# Pairing a minibinder with a hydrophobic strand of a Clostridium chagasin-domain protein

An exposed β-strand poses a double chemical problem: its backbone needs hydrogen-bond partners in the right register, and its side chains need a surface that fits them. Here the strand is largely hydrophobic, with charged residues close by. It belongs to the proteinase inhibitor I42 chagasin domain-containing protein from Clostridium, and its partner is a 73-residue minibinder.

Target sequence: MNISLEGNPIASCGWEYSTKTDGIINEDYDEYITNNNGLYGSGGIYTWKFLALKEGTTEITFRYSQPWEKEKVYEIKTYICTVDKELNIFIKEKYLVILLYI

Starting binder: GLVEVTIYTDENGNDRVKVLFAEPGLTPKQIDRKIDKVIDIVVPILKKRGIKEATFEFIFPDGTIKIQFVIVN

Predicted structure:
């Protein structure tokens, strides 16, 4: 099961995630693929692949921040993740939170 | 000041935007300007997500709540 988010490392921001309940899913890998348009700093796509470990429900919360100032979060995306008895993964977006410093 | 904007769909399938202002002591004129600025920032995001309309709930530190229905065109 994959989750993909847009990002732009030229602003020196990146995505980090946490889970509400451990032991339901685990990360297999993640990657960042830049936009291949020949332009410096045009952004790209972060992708995480998750594997099911156990039947249950958890939440995956992604936070977009600068690595030197992680307490200043710009965007939060929360997903509800359900794993069934056959270890199938189902995902639904719960919230999009945007933090404005104005 | 910090403004927290939450975009979600309620249990009835209606799109909503909760806007929480952390800055206290805003005058009515400052409140109106910040509301307009938040709408201007958020409307393009709603449009990109295919949302045609949403109810905005603006919540202030003194407990005041302002509600505005916004059509995205």
């Amino acid at each position: 099961m994959n989750i993909s988010l847009e990002g732009n490392p030229i602003a020196s921001c990146g995505w980090e995630y946490s889970t509400k309940t451990d032991g339901i899913i685990n990360e297999d890998y993640d990657e960042y693929i830049t936009n291949n348009n020949g332009l410096y700093g045009s952004g790209g796509i972060y992708t995480w692949k998750f594997l099911a470990l156990k039947e249950g429900t958890t939440e995956i919360t992604f936070r977009y921040s600068q690595p030197w100032e992680k307490e200043k979060v710009y965007e939060i995306k929360t997903y509800i993740c359900t794993v069934d008895k056959e270890l199938n993964i189902f995902i639904k977006e719960k919230y999009l939170v945007i933090l404005l410093y104005i | 000041g910090l403004v927290e904007v939450t975009i979600y769909t309620d249990e009835n399938g209606n799109d909503r935007v909760k806007v929480l202002f952390a800055e206290p002591g805003l005058t009515p004129k400052q409140i109106d300007r910040k509301i307009d600025k938040v709408i201007d920032i958020v409307v393009p995001i709603l449009k990109k997500r295919g949302i045609k309309e949403a109810t905005f709930e603006f919540i202030f530190p003194d407990g005041t709540i302002k509600i505005q229905f916004v059509i995205v065109n």

All structures and outcomes described here are predictions from a model, and none comes from an experiment.

At the start, V3, V5 and I7 in the binder's first strand form backbone hydrogen bonds with target L100, I98 and L96, respectively. The binder's first helix lies alongside, running from K37 against target I102 to K48 and R49, which form salt bridges with target E6 and E93. Each round makes substitutions in the template, the best binder so far, and is compared with it.

## The paired strand

Round 1 combines L2F in the binder's opening loop with V5M and Y8I in its first strand, and the modelled interaction gets much weaker. In the template, L2 rests on target L99 and Y101, V5 lies against target I98 and L100, and Y8 grazes target K94 and Y95. The variant cannot be placed reliably on the target, and the loss cannot be assigned to any one substitution.

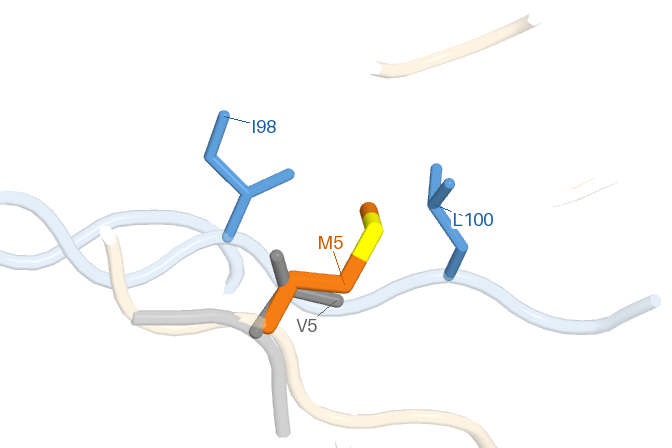
Binder V5M beside target I98 and L100, with the old side chain in gray, the new one in orange and target residues in blue. In every panel, a dashed line is a polar contact in that particular model; only those that persist from model to model count as bonds in the text.

Round 2 tries E4R in the first strand, leaving the modelled interaction about the same. Arginine lies against target V97 and L99 just as glutamate does. These nonpolar neighbours probably meet the methylene groups of either side chain and respond little to the charge at its tip. The template keeps E4.

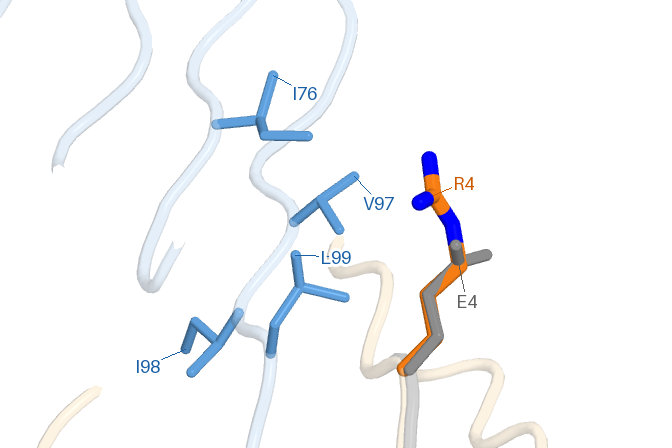
Binder E4R with target I76, V97, I98 and L99.

In round 3, V3R at the start of the strand makes the modelled interaction stronger. Arginine preserves the backbone hydrogen bond to target L100 and the contact with target I102, and adds packing against L100. Its long stem may cover these side chains while its charged end stays in water. R3 is carried forward.

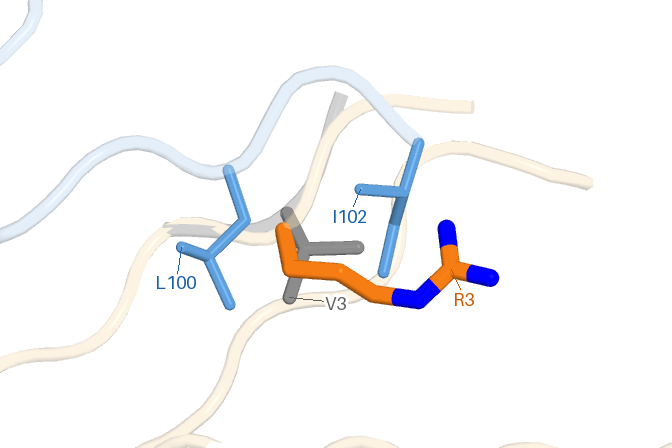
Binder V3R next to target L100 and I102.

Round 4 makes the single substitution V5L, and the modelled interaction becomes far weaker. Valine sits in the middle of the pairing, against target I98 and L100, whereas the leucine variant has no dependable placement. Both residues are hydrophobic, so shape is the likelier cause: valine is smaller, and its β-branching favors an extended backbone. V5 stays.

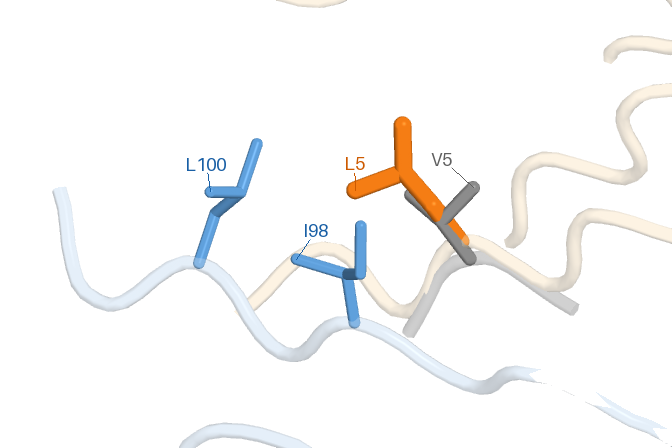
Binder V5L next to target I98 and L100.

## The helix end and the nearby loop

Round 5 introduces L2P, K48R, R49H and I51Y, giving a much stronger modelled interaction. At the helix end, K48 has no persistent partner in the template, but R48 lies against target E6 and Y64 and forms a salt bridge with target E75. H49 gives up arginine's salt bridge to target E93, keeps the contact with target L96, and gains packing on target W15 and a hydrogen bond to E75. It also removes a positive charge from beside target K77, plausibly easing repulsion.

In the loops, Y51 brushes target E93 and L96 where isoleucine has no lasting contact, and P2 takes over leucine's place on target L99 and Y101. Binder R3 loses its side-chain packing, and binder G1 its hydrogen bond to target I102. The gain belongs to the set, and all four substitutions enter the template.

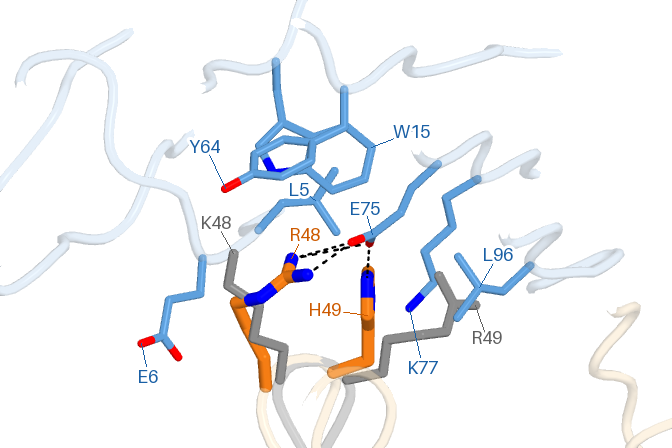
Binder R49H and K48R among target E6, W15, Y64, E75, K77 and L96, with the old binder laid onto the new pose.

With V5K, I41V, R48E and Y51F in round 6, the modelled interaction weakens sharply. No reliable complex emerges, so any explanation rests on the template. Lysine would bring a charge to valine's hydrophobic site by target L100, and E48 would face the like charge of target E75. The other substitutions shorten a helix side chain touching target I102 and remove the loop tyrosine's hydroxyl. None is kept.

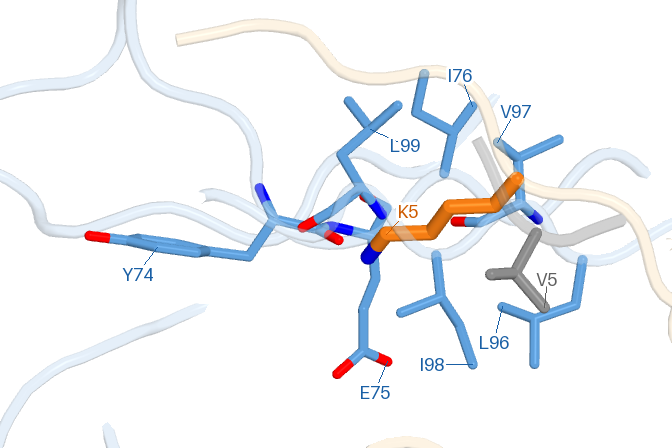
Binder V5K near target Y74 to I76 and L96 to L99, with the variant laid onto the earlier design's pose.

Round 7 restores starting residues through R3V, R48K and H49R, and the result is a much weaker modelled interaction. V3 touches target I102, and the salt bridges from K48 to target E6 and from R49 to target E93 return. However, the contacts with target E75, Y64 and W15 vanish, and R49 again sits near the positive target K77. Those original salt bridges appear to be a poor exchange, though the change at position 3 may share the blame.

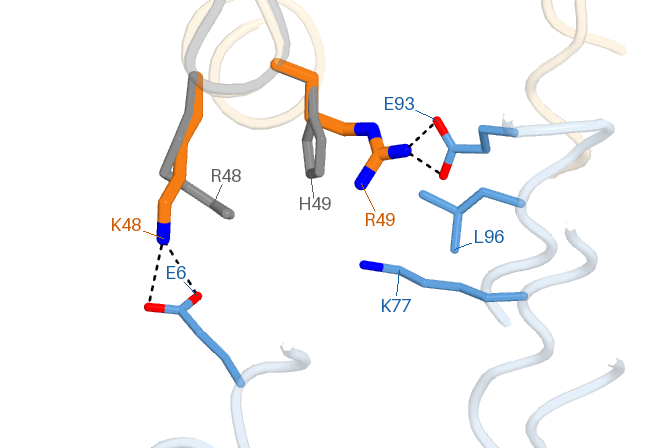
Binder H49R and R48K with target E6, K77, E93 and L96, the old binder laid onto the new pose.

## The strands and the flanking helix

Round 8 applies E4R to the current template, with no appreciable change in the modelled interaction. Glutamate here touches target L99, and arginine reaches target V97 as well. As in round 2, either charge seems acceptable on a long side chain, and E4 remains.

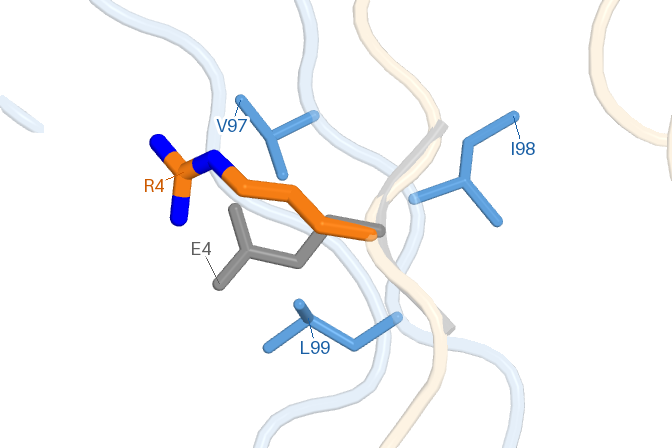
Binder E4R alongside target V97, I98 and L99.

The modelled interaction also holds level in round 9, which places Q68E in the binder's fourth strand. Neither glutamine nor glutamate makes lasting contact with the target, which probably explains why the added charge matters so little. The template is unchanged.

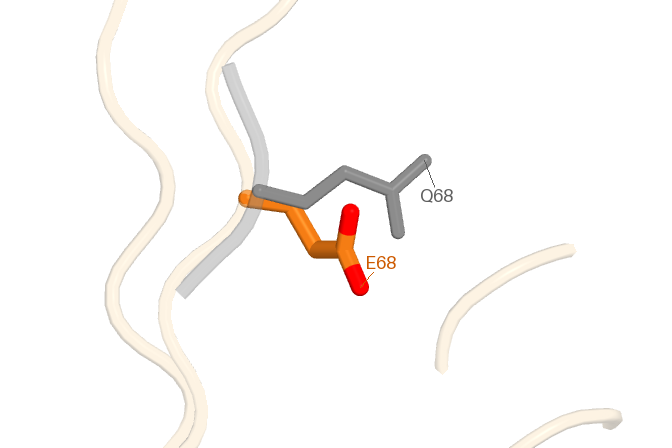
Binder Q68E, with no target residue close enough to be drawn.

Round 10 brings together E4D, K37N, V42I and Y51L, and the modelled interaction is far weaker. The shorter D4 touches target V97 instead of L99. On the helix, N37 loses lysine's light touch on target I102, while I42 packs more fully than valine against target I98 and L100. L51 loses tyrosine's glancing contact with target E93 and L96. The extra packing in the middle apparently cannot offset the other changes, whose separate costs are unknown.

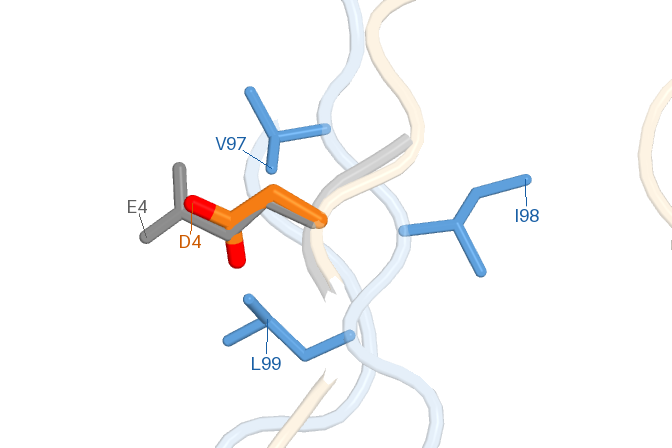
Binder E4D alongside target V97, I98 and L99.

In round 11, I7W, Y8W and Q68E together strengthen the modelled interaction. W7 keeps the backbone hydrogen bond to target L96 and spreads over target E93, Y95 and L96, where isoleucine covers L96 and I98. W8, like tyrosine, only skims target K94 and Y95, and E68 stays out of contact. Nearby, binder Y51 gains a hydrogen bond to target K77 and packing against target E93.

Since Q68E alone is neutral in round 9, the strand substitutions are the likelier source of the gain, although this round cannot separate them. All three are carried forward.

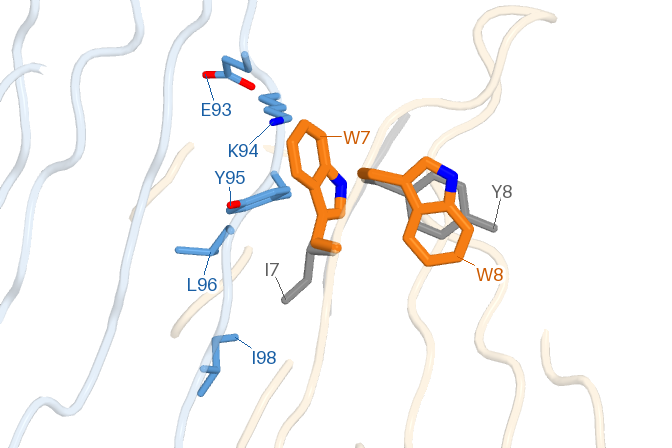
Binder I7W and Y8W with target E93, K94, Y95, L96 and I98.

Round 12 tests V5L, W7H and K37W, which weaken the modelled interaction greatly. The binder shifts position, and none of the new residues holds a steady contact. The backbone hydrogen bonds from positions 5 and 7 to target I98 and L96 are gone, as is the packing of binder Y51 on target E93. V5L is damaging by itself in round 4 and could be sufficient here, so little can be concluded about H7 or W37.

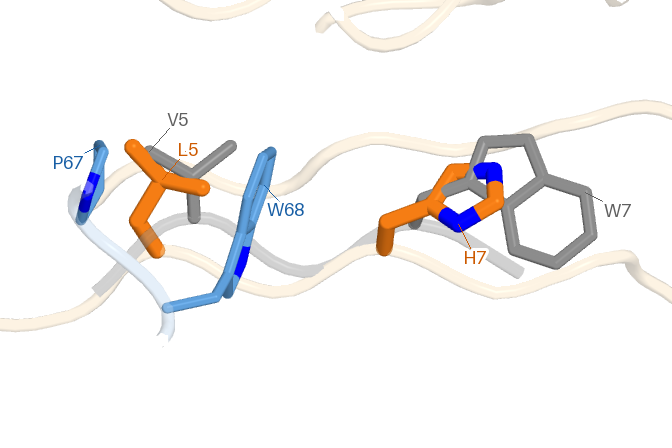
Binder V5L and W7H with target P67 and W68, the old binder laid onto the new pose.

R3K, V5L and Y51F, in round 13, also leave the modelled interaction much weaker. This time the strand stays paired: K3 bonds to the backbone of target L100, and L5 reproduces valine's contacts with target I98 and L100. Lacking a hydroxyl, F51 loses the hydrogen bonds to target K77 and E93 and settles on target L96. Binder W7 also loses its hold on target E93 and Y95. Leucine can therefore fit at position 5, but perhaps at a cost to the neighbouring geometry, and the other substitutions may add to the loss.

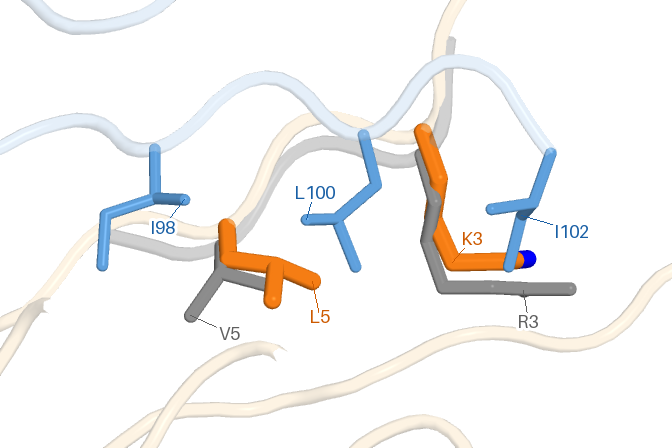
Binder V5L and R3K beside target I98, L100 and I102.

## The two ends of the interface

Round 14 isolates R3V, and the modelled interaction gets weaker. Valine keeps the backbone hydrogen bond to target L100 and adds packing on target L100 and I102, while binder G1 and K34 gain hydrogen bonds to the I102 backbone. Elsewhere, binder P2 leaves target L99, binder V5 moves from target L100 to I98, and binder W7 leaves target Y95.

The local contacts do not explain the result. Arginine is preferred here even without the packing seen in round 3, so its advantage may lie in how the whole strand is seated.

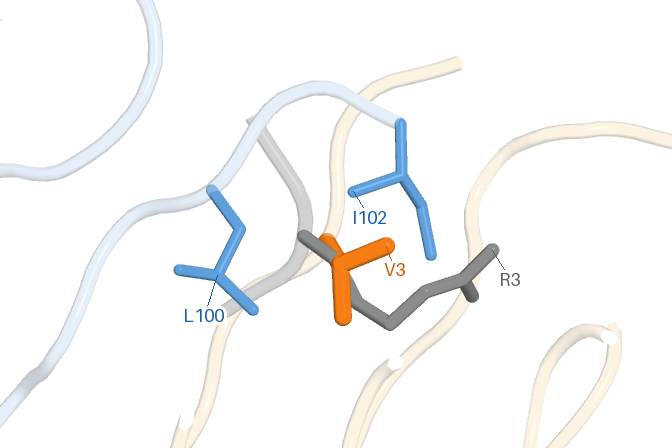
Binder R3V next to target L100 and I102.

Round 15 combines R3V, W7I, Q30E and H49Q, and the modelled interaction loses a great deal of strength. H49 lies against target W15 and L96 and hydrogen-bonds to target E75 and K77, whereas Q49 only grazes K77. I7 retains target L96 but not E93 or Y95, V3 again touches target I102, and helix position 30 makes no steady contact either way. The drop exceeds that from R3V alone, suggesting a further cost, plausibly from losing a ring that offers both packing and hydrogen bonding.

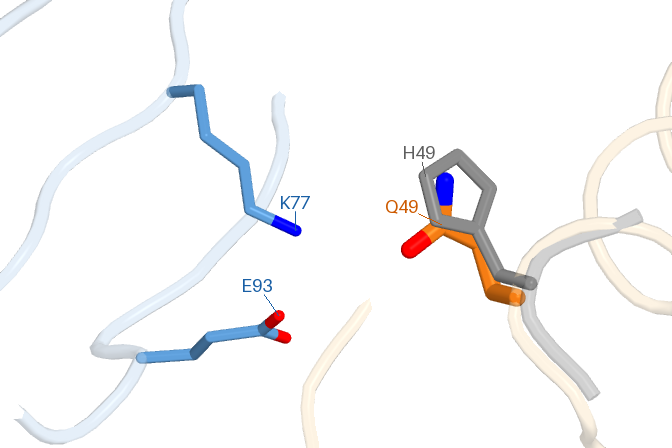
Binder H49Q near target K77 and E93, with the old binder laid onto the new pose.

After E4L, L46Y and Y51D in round 16, the modelled interaction is far weaker, and the binder has no trustworthy position on the target. Judging from the template, D51 would replace a hydrogen-bond partner of target K77 and E93 with a short acid that could repel E93. Y46 would add bulk on the helix near target L96 and I98, and L4 would alter the contact with target L99. Their effects cannot be separated.

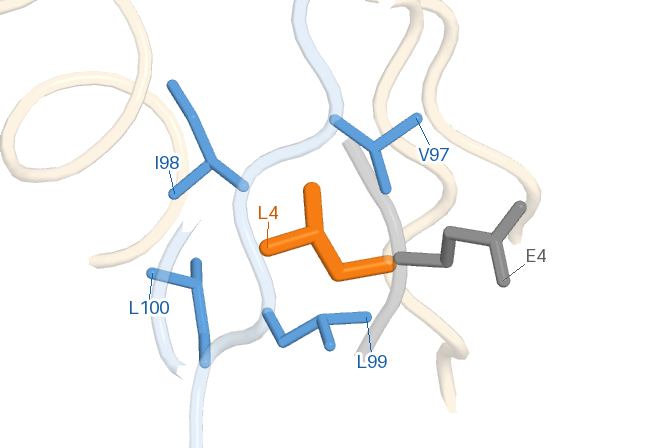
Binder E4L near target V97 to L100, with the variant laid onto the earlier design's pose.

Round 17 makes W7L alone, and the modelled interaction is essentially unchanged. Leucine keeps the backbone hydrogen bond to target L96 but lacks tryptophan's packing on target E93, Y95 and L96. Binder H49 and Y51 lose their hydrogen bonds to target K77, while binder R48 gains contact with target Y64. Neither the indole packing nor the bonds to K77 thus appear essential, which cautions against crediting them for round 11. The template keeps W7.

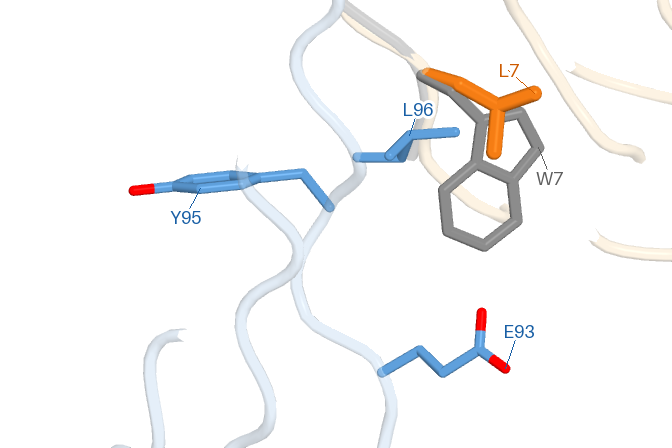
Binder W7L with target E93, Y95 and L96.

Round 18 introduces P2F, T6F, W8Y and K37V, and a much weaker modelled interaction follows. F2 covers target L99 and Y101 as proline does, F6 makes firmer contact than threonine with target V97, and Y8 skims target K94 and Y95 like tryptophan. V37 loses a light touch on target I102, and binder W7 and Y51 stop packing against target E93. These modest differences do not readily account for so large a loss.

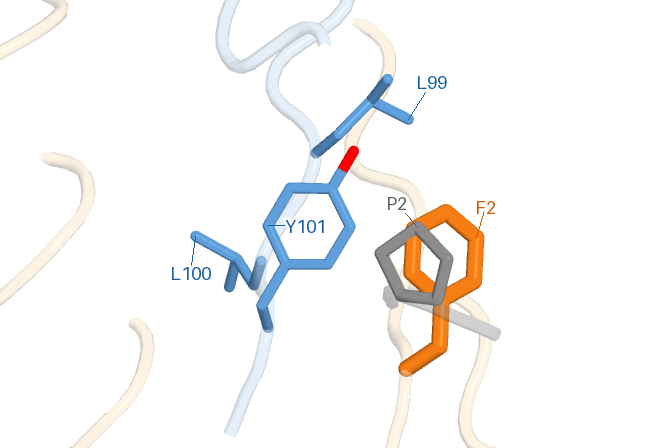
Binder P2F beside target L99, L100 and Y101.

## The whole interface

The best design overall is the template from round 11, whose modelled interaction is much stronger than that of the starting binder and whose interface is predicted with confidence. It carries L2P, V3R, I7W, Y8W, K48R, R49H, I51Y and Q68E.

Final binder: GPREVTWWTDENGNDRVKVLFAEPGLTPKQIDRKIDKVIDIVVPILKRHGYKEATFEFIFPDGTIKIEFVIVN

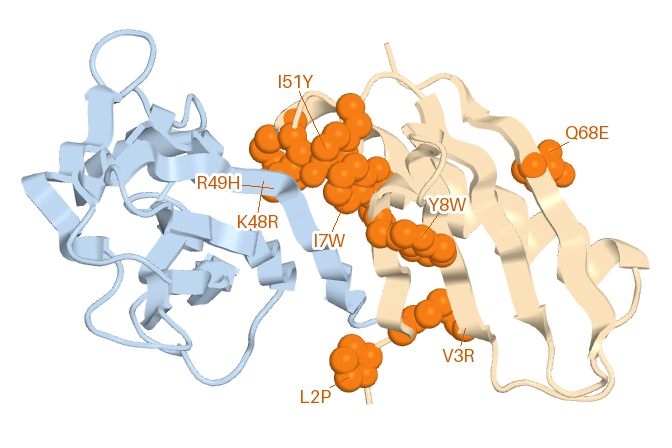
The whole final complex, with the target in pale blue, the binder in pale orange and side chains that differ from the start as orange spheres.

The predictions favor a binder strand whose positions 3, 5 and 7 pair with the backbone of target L100, I98 and L96. Position 5 is best left as a compact, β-branched valine, and position 3 does better with arginine than with valine. Position 7 accepts tryptophan or leucine, and position 4 accepts glutamate or arginine. Binder P2 covers target L99 and Y101, while binder I45 supplies hydrophobic packing on target I98.

Around the helix end, they favor side chains that combine packing with polar bonds, supported as a group: R48 pairing with target E75, H49 lying against target W15 and L96 while bonding to E75, and Y51 reaching target E93 and K77.

The clearest thing to avoid is a larger residue at position 5, since every variant with leucine, methionine or lysine there has a far weaker predicted interaction. Combined substitutions argue more tentatively against arginine at 49 beside target K77, acids at 48 or 51, and removal of the H49 ring or the Y51 hydroxyl.